Reshaping a minibinder for a halobacterial N-acetyltransferase

The surface this binder covers on its target, an N-acetyltransferase from Halobacteria, mixes acidic and hydrophobic ground. Glutamates and an aspartate lie around a pair of tyrosines, and the site continues across a stretch of leucines and prolines. Every structure and every gain or loss in binding described here is computed, and none has been checked by experiment.

Target sequence: MSEYAVREELPTPETFVALREAAGMAERSVEAVERGLPNTVYGVTAVHEPTGDVVGMGRIVGDDGSVYHLCDMAVHPDHQRRGLGSRMMDALMAYVEETAPPSAYVNLMADVDGFYERWGFEATAPASEGMYYRVE

Starting binder, 83 residues: DALEREIERLEKILERLKKENKAVKEAKKRNEAAVAARGSSTSADDAIENFLDFNLKVLRRHLRIVFKALMPLRYIRNRIREQ

Here is the predicted structure of the unmutated complex.
Amino acid sequence: MSEYAVREELPTPETFVALREAAGMAERSVEAVERGLPNTVYGVTAVHEPTGDVVGMGRIVGDDGSVYHLCDMAVHPDHQRRGLGSRMMDALMAYVEETAPPSAYVNLMADVDGFYERWGFEATAPASEGMYYRVE
Amino acid sequence: DALEREIERLEKILERLKKENKAVKEAKKRNEAAVAARGSSTSADDAIENFLDFNLKVLRRHLRIVFKALMPLRYIRNRIREQ
Repeated sequence: MSEYAVREELPTPETFVALREAAGMAERSVEAVERGLPNTVYGVTAVHEPTGDVVGMGRIVGDDGSVYHLCDMAVHPDHQRRGLGSRMMDALMAYVEETAPPSAYVNLMADVDGFYERWGFEATAPASEGMYYRVE
Repeated sequence: DALEREIERLEKILERLKKENKAVKEAKKRNEAAVAARGSSTSADDAIENFLDFNLKVLRRHLRIVFKALMPLRYIRNRIREQ
């Protein structure tokens, strides 16, 4: 039995913010998170069973039909290197396989090499580039 | 309470739908492999393929409906538990 469970549910806003901070990810305002999380298409958490702590998360946003954006993938540093990222990706991609119609576009912004390719993702370069804008 | 009971009800439906979806996808792969091995398809093969595709379309719709109901309920439950 693994000491971690991957659950098909969303973190609370407080947990979401804490995990992003712990993982060194860019800040998200409380307002943005509280409004955004309920609009999530599908999401998962990783839970450390002995403590009950939520130590990982990942989610899909989009229109739940034509465009699926995987985002907010994070694992608490103290619980990394335990396969939780892979387990969460397995769940997210199972949702896509089970519910997405043919031709749906699935994307993410990878911050690591060699991880997401396992689920069939390819770089969009050189045909296109990822671009971002931060609202101030 | 009523929230936990509804979550449990939806979870049982979801489990059944996931099993059905997997079974239909496996059947579709077997039919496609058999056609490829023979190098041709028959009218019976086409009918089977159409039936399986229809079932997959229905299952995708049902799975989405169940997830759309379940995810918010779990979110609300978790918000309440943290109060």

The binder's first helix forms salt bridges from K18 to target E8 and from K25 to target E97. Its second helix supplies the other contacts. Binder R60, L63 and R64 meet target T99, E98 and D64 respectively, while binder F67, M71 and Y75 cover a strip that includes target Y95, Y42, L10 and P38. Binder R74, R77, R79 and E82 follow the target from E8 to P13.

All replacements are in the binder, and target residues are always marked as such. Each mutant is made from and compared with the parent, the best design up to that point.

What do R60K and E82A, both in the second helix, do to the starting design?

Prediction: Modelled binding is stronger, and this mutant becomes the parent. Where R60 only rests against target T99, K60 also touches target E98 and hydrogen-bonds to the backbone of target E97 and A100. E82A gives up a hydrogen bond to target T12 but removes a negative charge near target E14. Either the new bonds or the reduced repulsion could explain the gain.

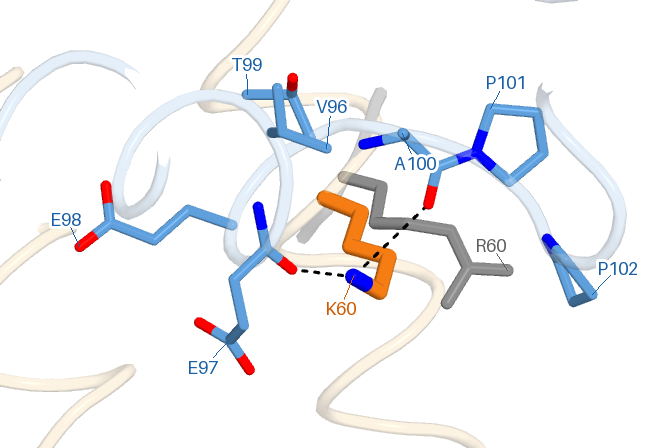
R60K beside target E97 to A100, with the old side chain gray, the new one orange and target residues blue. Here and below, any dashes link polar atoms that lie close in one sampled model; some don't hold up in repeat predictions, and the text doesn't count them.

How does the parent respond to F67V, R74H and N78S along the second helix?

Prediction: The mutant scores far below the parent. It has no reliable pose, so only the old contacts offer clues: F67 lies against target E8, Y42 and Y95, R74 bonds to the backbone of target E8, and N78 bonds to target E9 and L10. The shorter side chains may fail to reach these partners.

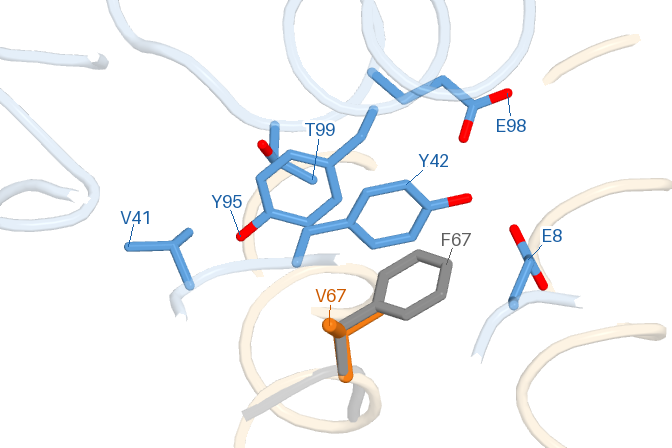
F67V laid onto the parent's pose, near target E8, Y42 and Y95.

What follows from K18Q in the first helix with L63F and R79Y in the second?

Prediction: The calculation strongly disfavors the combination and cannot place it with confidence. Glutamine lacks the charge behind the salt bridge to target E8. Aromatic rings also replace L63, which grazes target E98 and T99, and R79, which covers target T12 and P13. The three effects cannot be separated.

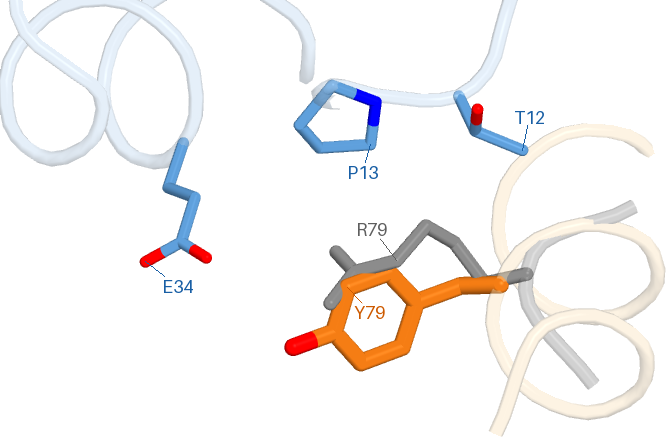
R79Y with target T12, P13 and E34.

What happens with K60R and R79M in the second helix?

Prediction: Computed binding is about the same, and the parent stays. R60 loses the lysine's backbone hydrogen bonds but reaches target P101, while binder R64 gains a bond to the backbone of target D64. Methionine covers target T12 and P13 as arginine does, suggesting that position 79 can do without a charge.

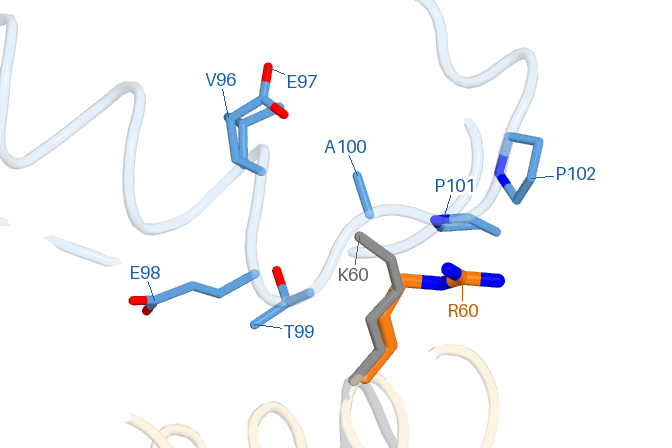
K60R beside target E97 to P101.

How do F67W, M71H and Y75I fare on successive turns of the second helix?

Prediction: Expected binding is far weaker, with no dependable pose. The three parent residues form a largely hydrophobic ridge over target Y95, Y42, L10 and L37. A larger ring, a more polar side chain and a shorter branched one, arriving together, probably spoil its fit.

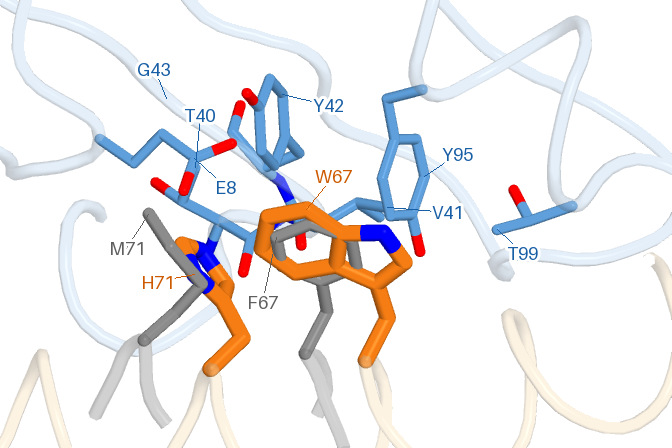
M71H and F67W near target E8, Y42, G43 and Y95.

What about K22R in the first helix with K60R and F67N in the second?

Prediction: The modelled interface deteriorates sharply. N67 keeps contact with target Y95 but loses target E8 and Y42, and R60 lacks the lysine's bonds to the target backbone. Position 22 has no steady partner before or after. Lost packing may contribute in this parent, but no single replacement can be blamed.

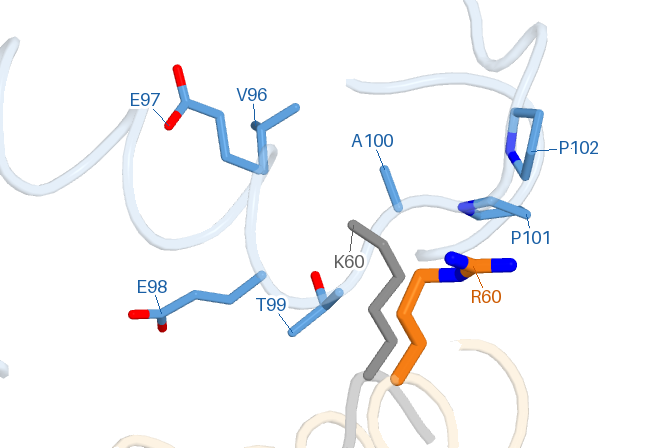
K60R near target E97, T99, A100 and P101.

Where does K18R in the first helix, with F51S and P72S in the second, leave the design?

Prediction: It scores far above the parent, and all three replacements are carried forward. K18 pairs with target E8 alone, whereas the broad guanidinium group of R18 bridges target E8 and E98. Neither serine makes steady contact, though removing a proline may relieve strain in the helix. Both explanations are plausible, and the gain comes despite losses elsewhere, including the salt bridge from binder R64 to target D64.

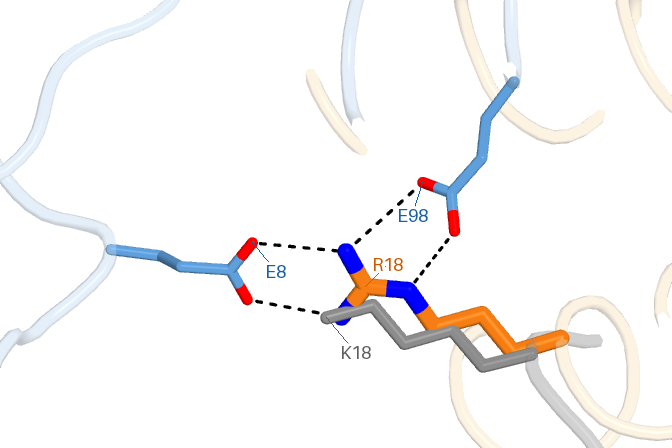
K18R with target E8 and E98.

What is the effect of N21H in the first helix and N78V in the second?

Prediction: The modelled interface improves, making this mutant the parent. Both asparagines only brush the target, whereas H21 settles against target E97 and E98, and V78 against target T12, whose methyl group suits a small hydrophobic neighbor. This closer packing seems to outweigh contacts lost elsewhere with target E8 and P13.

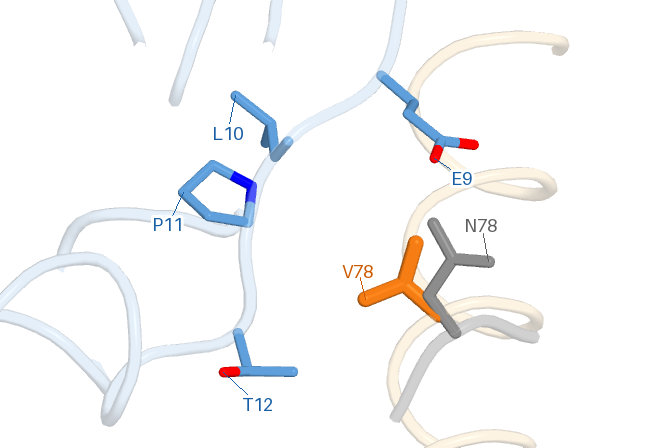
N78V beside target E9 to T12.

What comes of K25Y in the first helix and R74N in the second?

Prediction: The pair is predicted to destabilize the complex greatly, and no trustworthy pose emerges. In the parent, K25 forms a salt bridge with target E97 and R74 bonds to the backbone of target E8. Giving up two long, positive side chains on so acidic a surface is a likely cause.

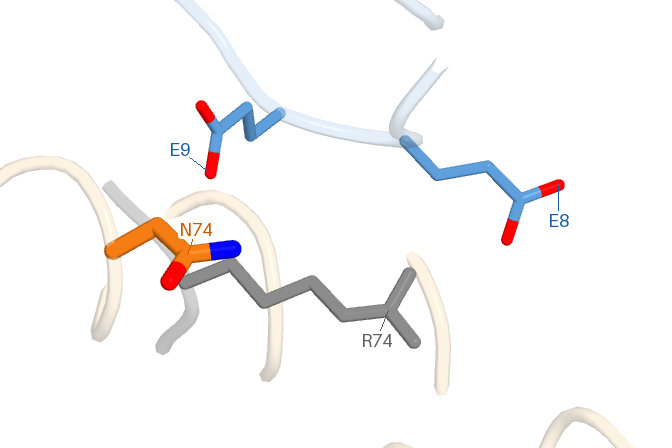
R74N with target E8 and E9.

How does the second helix take F67W together with V78Y?

Prediction: Computed binding is much weaker, and the binder's placement is uncertain. F67 normally sits against target Y42 and Y95, and V78 against target T12. Both replacements add bulk, so crowding at either site is possible.

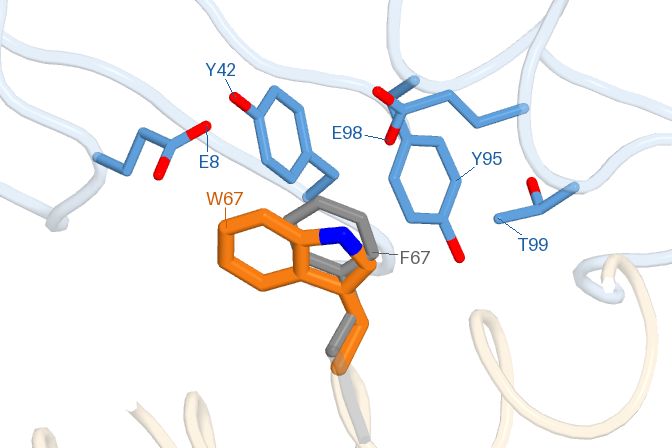
F67W near target Y42, Y95 and E98.

What if R18K in the first helix accompanies Y75M in the second?

Prediction: This mutant is heavily disfavored by the calculation. K18 keeps the salt bridge to target E8 but loses the one to target E98. M75 touches only target P38, where the tyrosine ring also covers target L10 and L37. Both losses may count, and new salt bridges from binder R64 and R74 do not make up the difference.

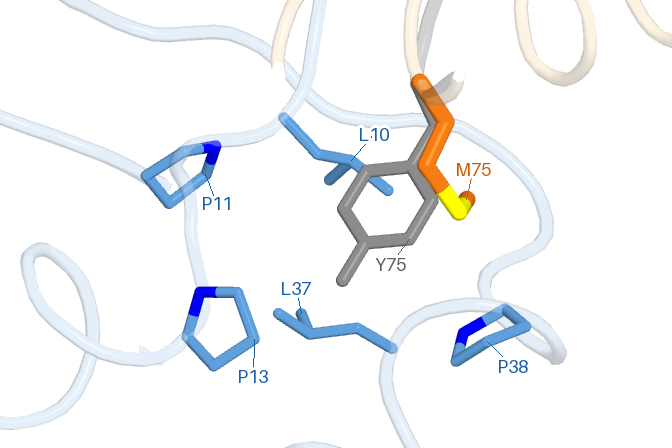
Y75M among target L10, P13, L37 and P38.

What results from L14A in the first helix with K60H and F67R in the second?

Prediction: The design scores far below the parent. R67 forms salt bridges with target E8 and E98 and a hydrogen bond with target Y42, but binder R18 loses its bridge to target E8, so the arginines may be competing. A14 gives up a faint contact with that glutamate, and H60 bonds to the target backbone at E97 instead of A100. Added salt bridges evidently need not mean a better interface.

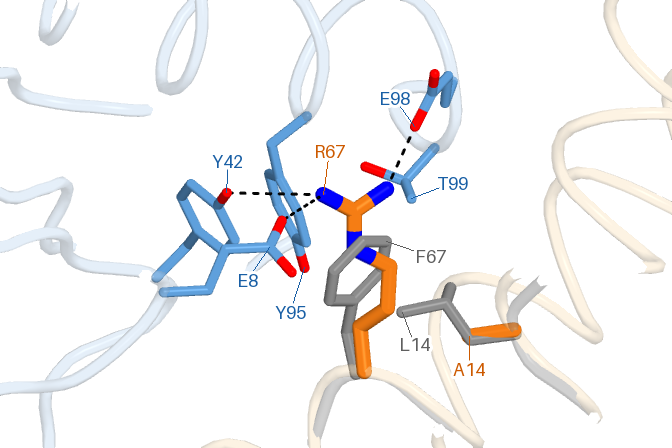
F67R and L14A with target E8, Y42, Y95 and E98.

How does S40G in a loop combine with N55T and F67N in the second helix?

Prediction: The mutant scores about level with the parent, which is retained. Positions 40 and 55 have no steady target contact. N67 holds on to target Y95 and loses target Y42, while binder M71 and R74 pick up packing against target E8. The phenyl ring is therefore dispensable here, and the contacts do not settle why the earlier mutant containing F67N fares so differently.

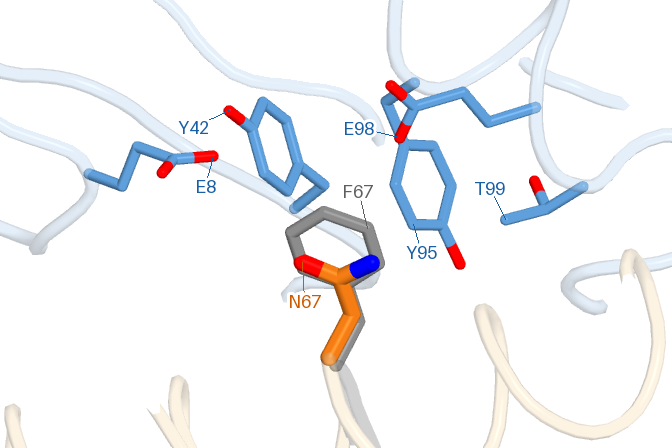
F67N near target E8, Y42 and Y95.

What do R18Y and R64Y, one in each helix, bring?

Prediction: Modelled binding is far weaker, and no convincing arrangement is found. Tyrosine cannot reproduce the salt bridges from R18 to target E8 and E98. The other replacement removes a positive side chain lying against target D64 and T99, so poorer charge matching is a reasonable inference.

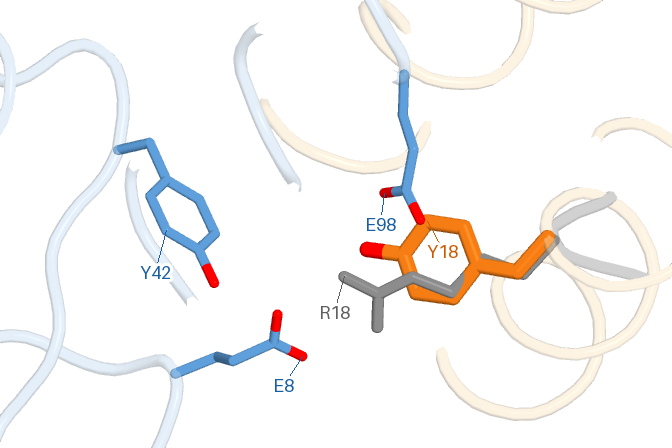
R18Y laid onto the parent's pose, with target E8, Y42 and E98.

How do K57S and K60R in the second helix compare with the parent?

Prediction: The calculation finds little difference, and neither replacement is kept. Position 57 has no steady partner. R60 stays on target T99 and trades target E98 and A100 for target P101 and P102, which suggests that either long, positive side chain suits this spot.

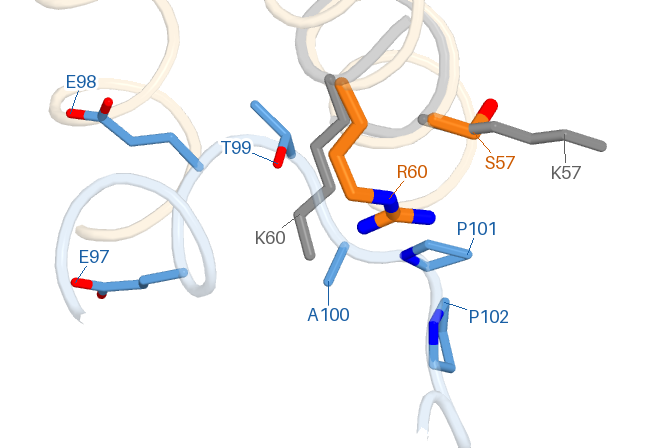
K60R and K57S with target E98 to P102.

What changes with R16K in the first helix and L59I in the second?

Prediction: Expected binding is essentially unchanged, so the parent stands. Neither position makes lasting contact with the target before or after, and each replacement preserves its side chain's general chemistry.

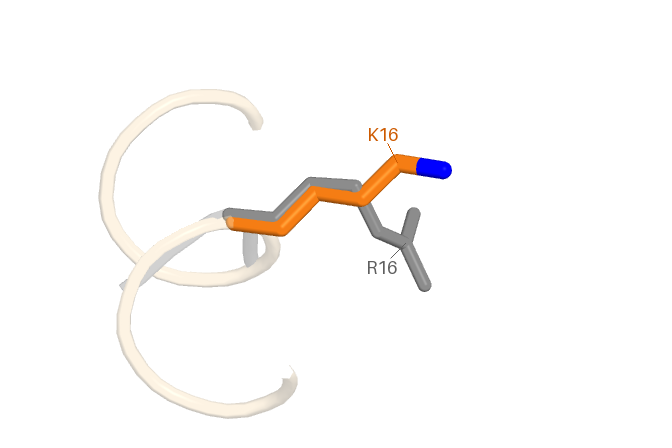
R16K, with no target residue close enough to be drawn.

What do K60T and R64K, a turn apart in the second helix, produce?

Prediction: The modelled interface deteriorates. T60 bonds to the target backbone at E98 instead of A100, and binder positions 60 and 63 both stop packing against target E98. K64 keeps the arginine's partners and adds a backbone bond to target D64. The shorter reach at position 60 is the likelier cause, though it is not isolated.

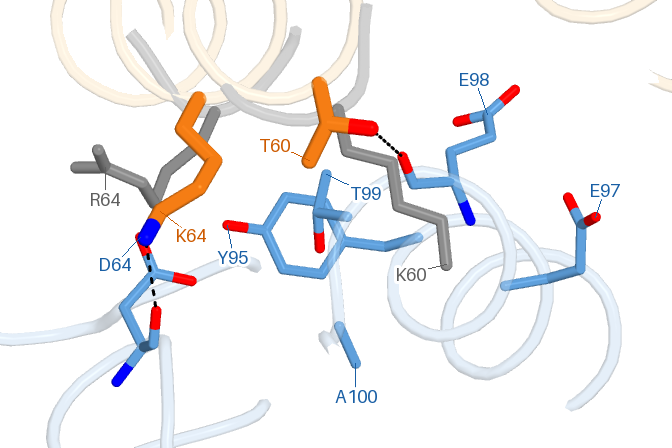
K60T and R64K with target D64, E98, T99 and A100.

How does the design fare with K60N, M71Y and V78F in the second helix?

Prediction: The set is predicted to destabilize the complex severely, leaving the pose unresolved. Flexible M71 fits against target E9, L10, Y42 and G43, where a rigid ring may lack room. A shorter residue facing target E98 and T99, or a bulkier one at target T12, could also contribute.

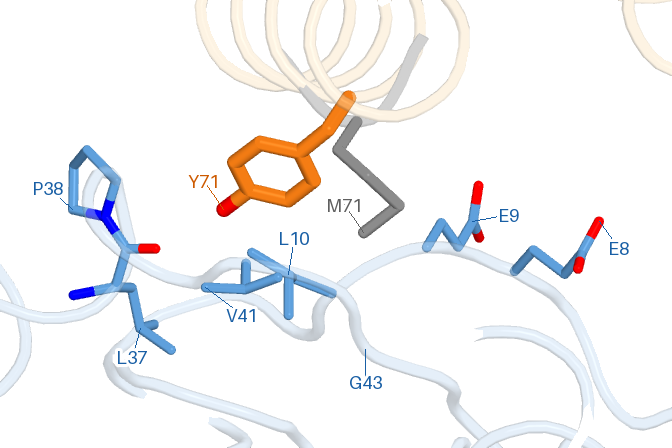
M71Y laid onto the parent's pose, near target E9, L10, V41 and G43.

The best design overall is the parent that emerges from N21H and N78V. It carries K18R, N21H, F51S, R60K, P72S, N78V and E82A, its interface is modelled with confidence, and its predicted binding is far stronger than that of the starting design.

Final sequence: DALEREIERLEKILERLRKEHKAVKEAKKRNEAAVAARGSSTSADDAIENSLDFNLKVLKRHLRIVFKALMSLRYIRVRIRAQ

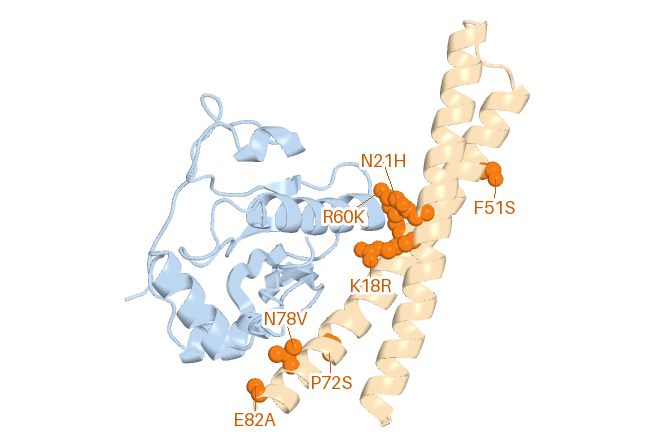
The final complex, with the target pale blue, the binder pale orange and side chains that differ from the start as orange spheres.

On this target, the predictions favor positive side chains arranged around a hydrophobic ridge. In the binder's first helix, that means arginine at 18 to span target E8 and E98, lysine at 25 for target E97, and histidine packing between them at 21. In the second, it means lysine or arginine at 60, with arginines retained at 64 and 74. The favored ridge has flexible M71 against target L10 and Y42 and aromatic Y75 over target L10, L37 and P38. Binder F67 suits the target's tyrosines, although asparagine is tolerated in one setting. Near target T12, the preference is for a compact valine at 78 and an uncharged alanine at 82.

The calculations disfavor combinations that remove positive charge from the acidic contacts, shorten position 60, put tryptophan or arginine at 67, replace M71 or Y75, or place an aromatic ring at 78. Because the replacements come in groups, each of these preferences remains an inference about an individual position.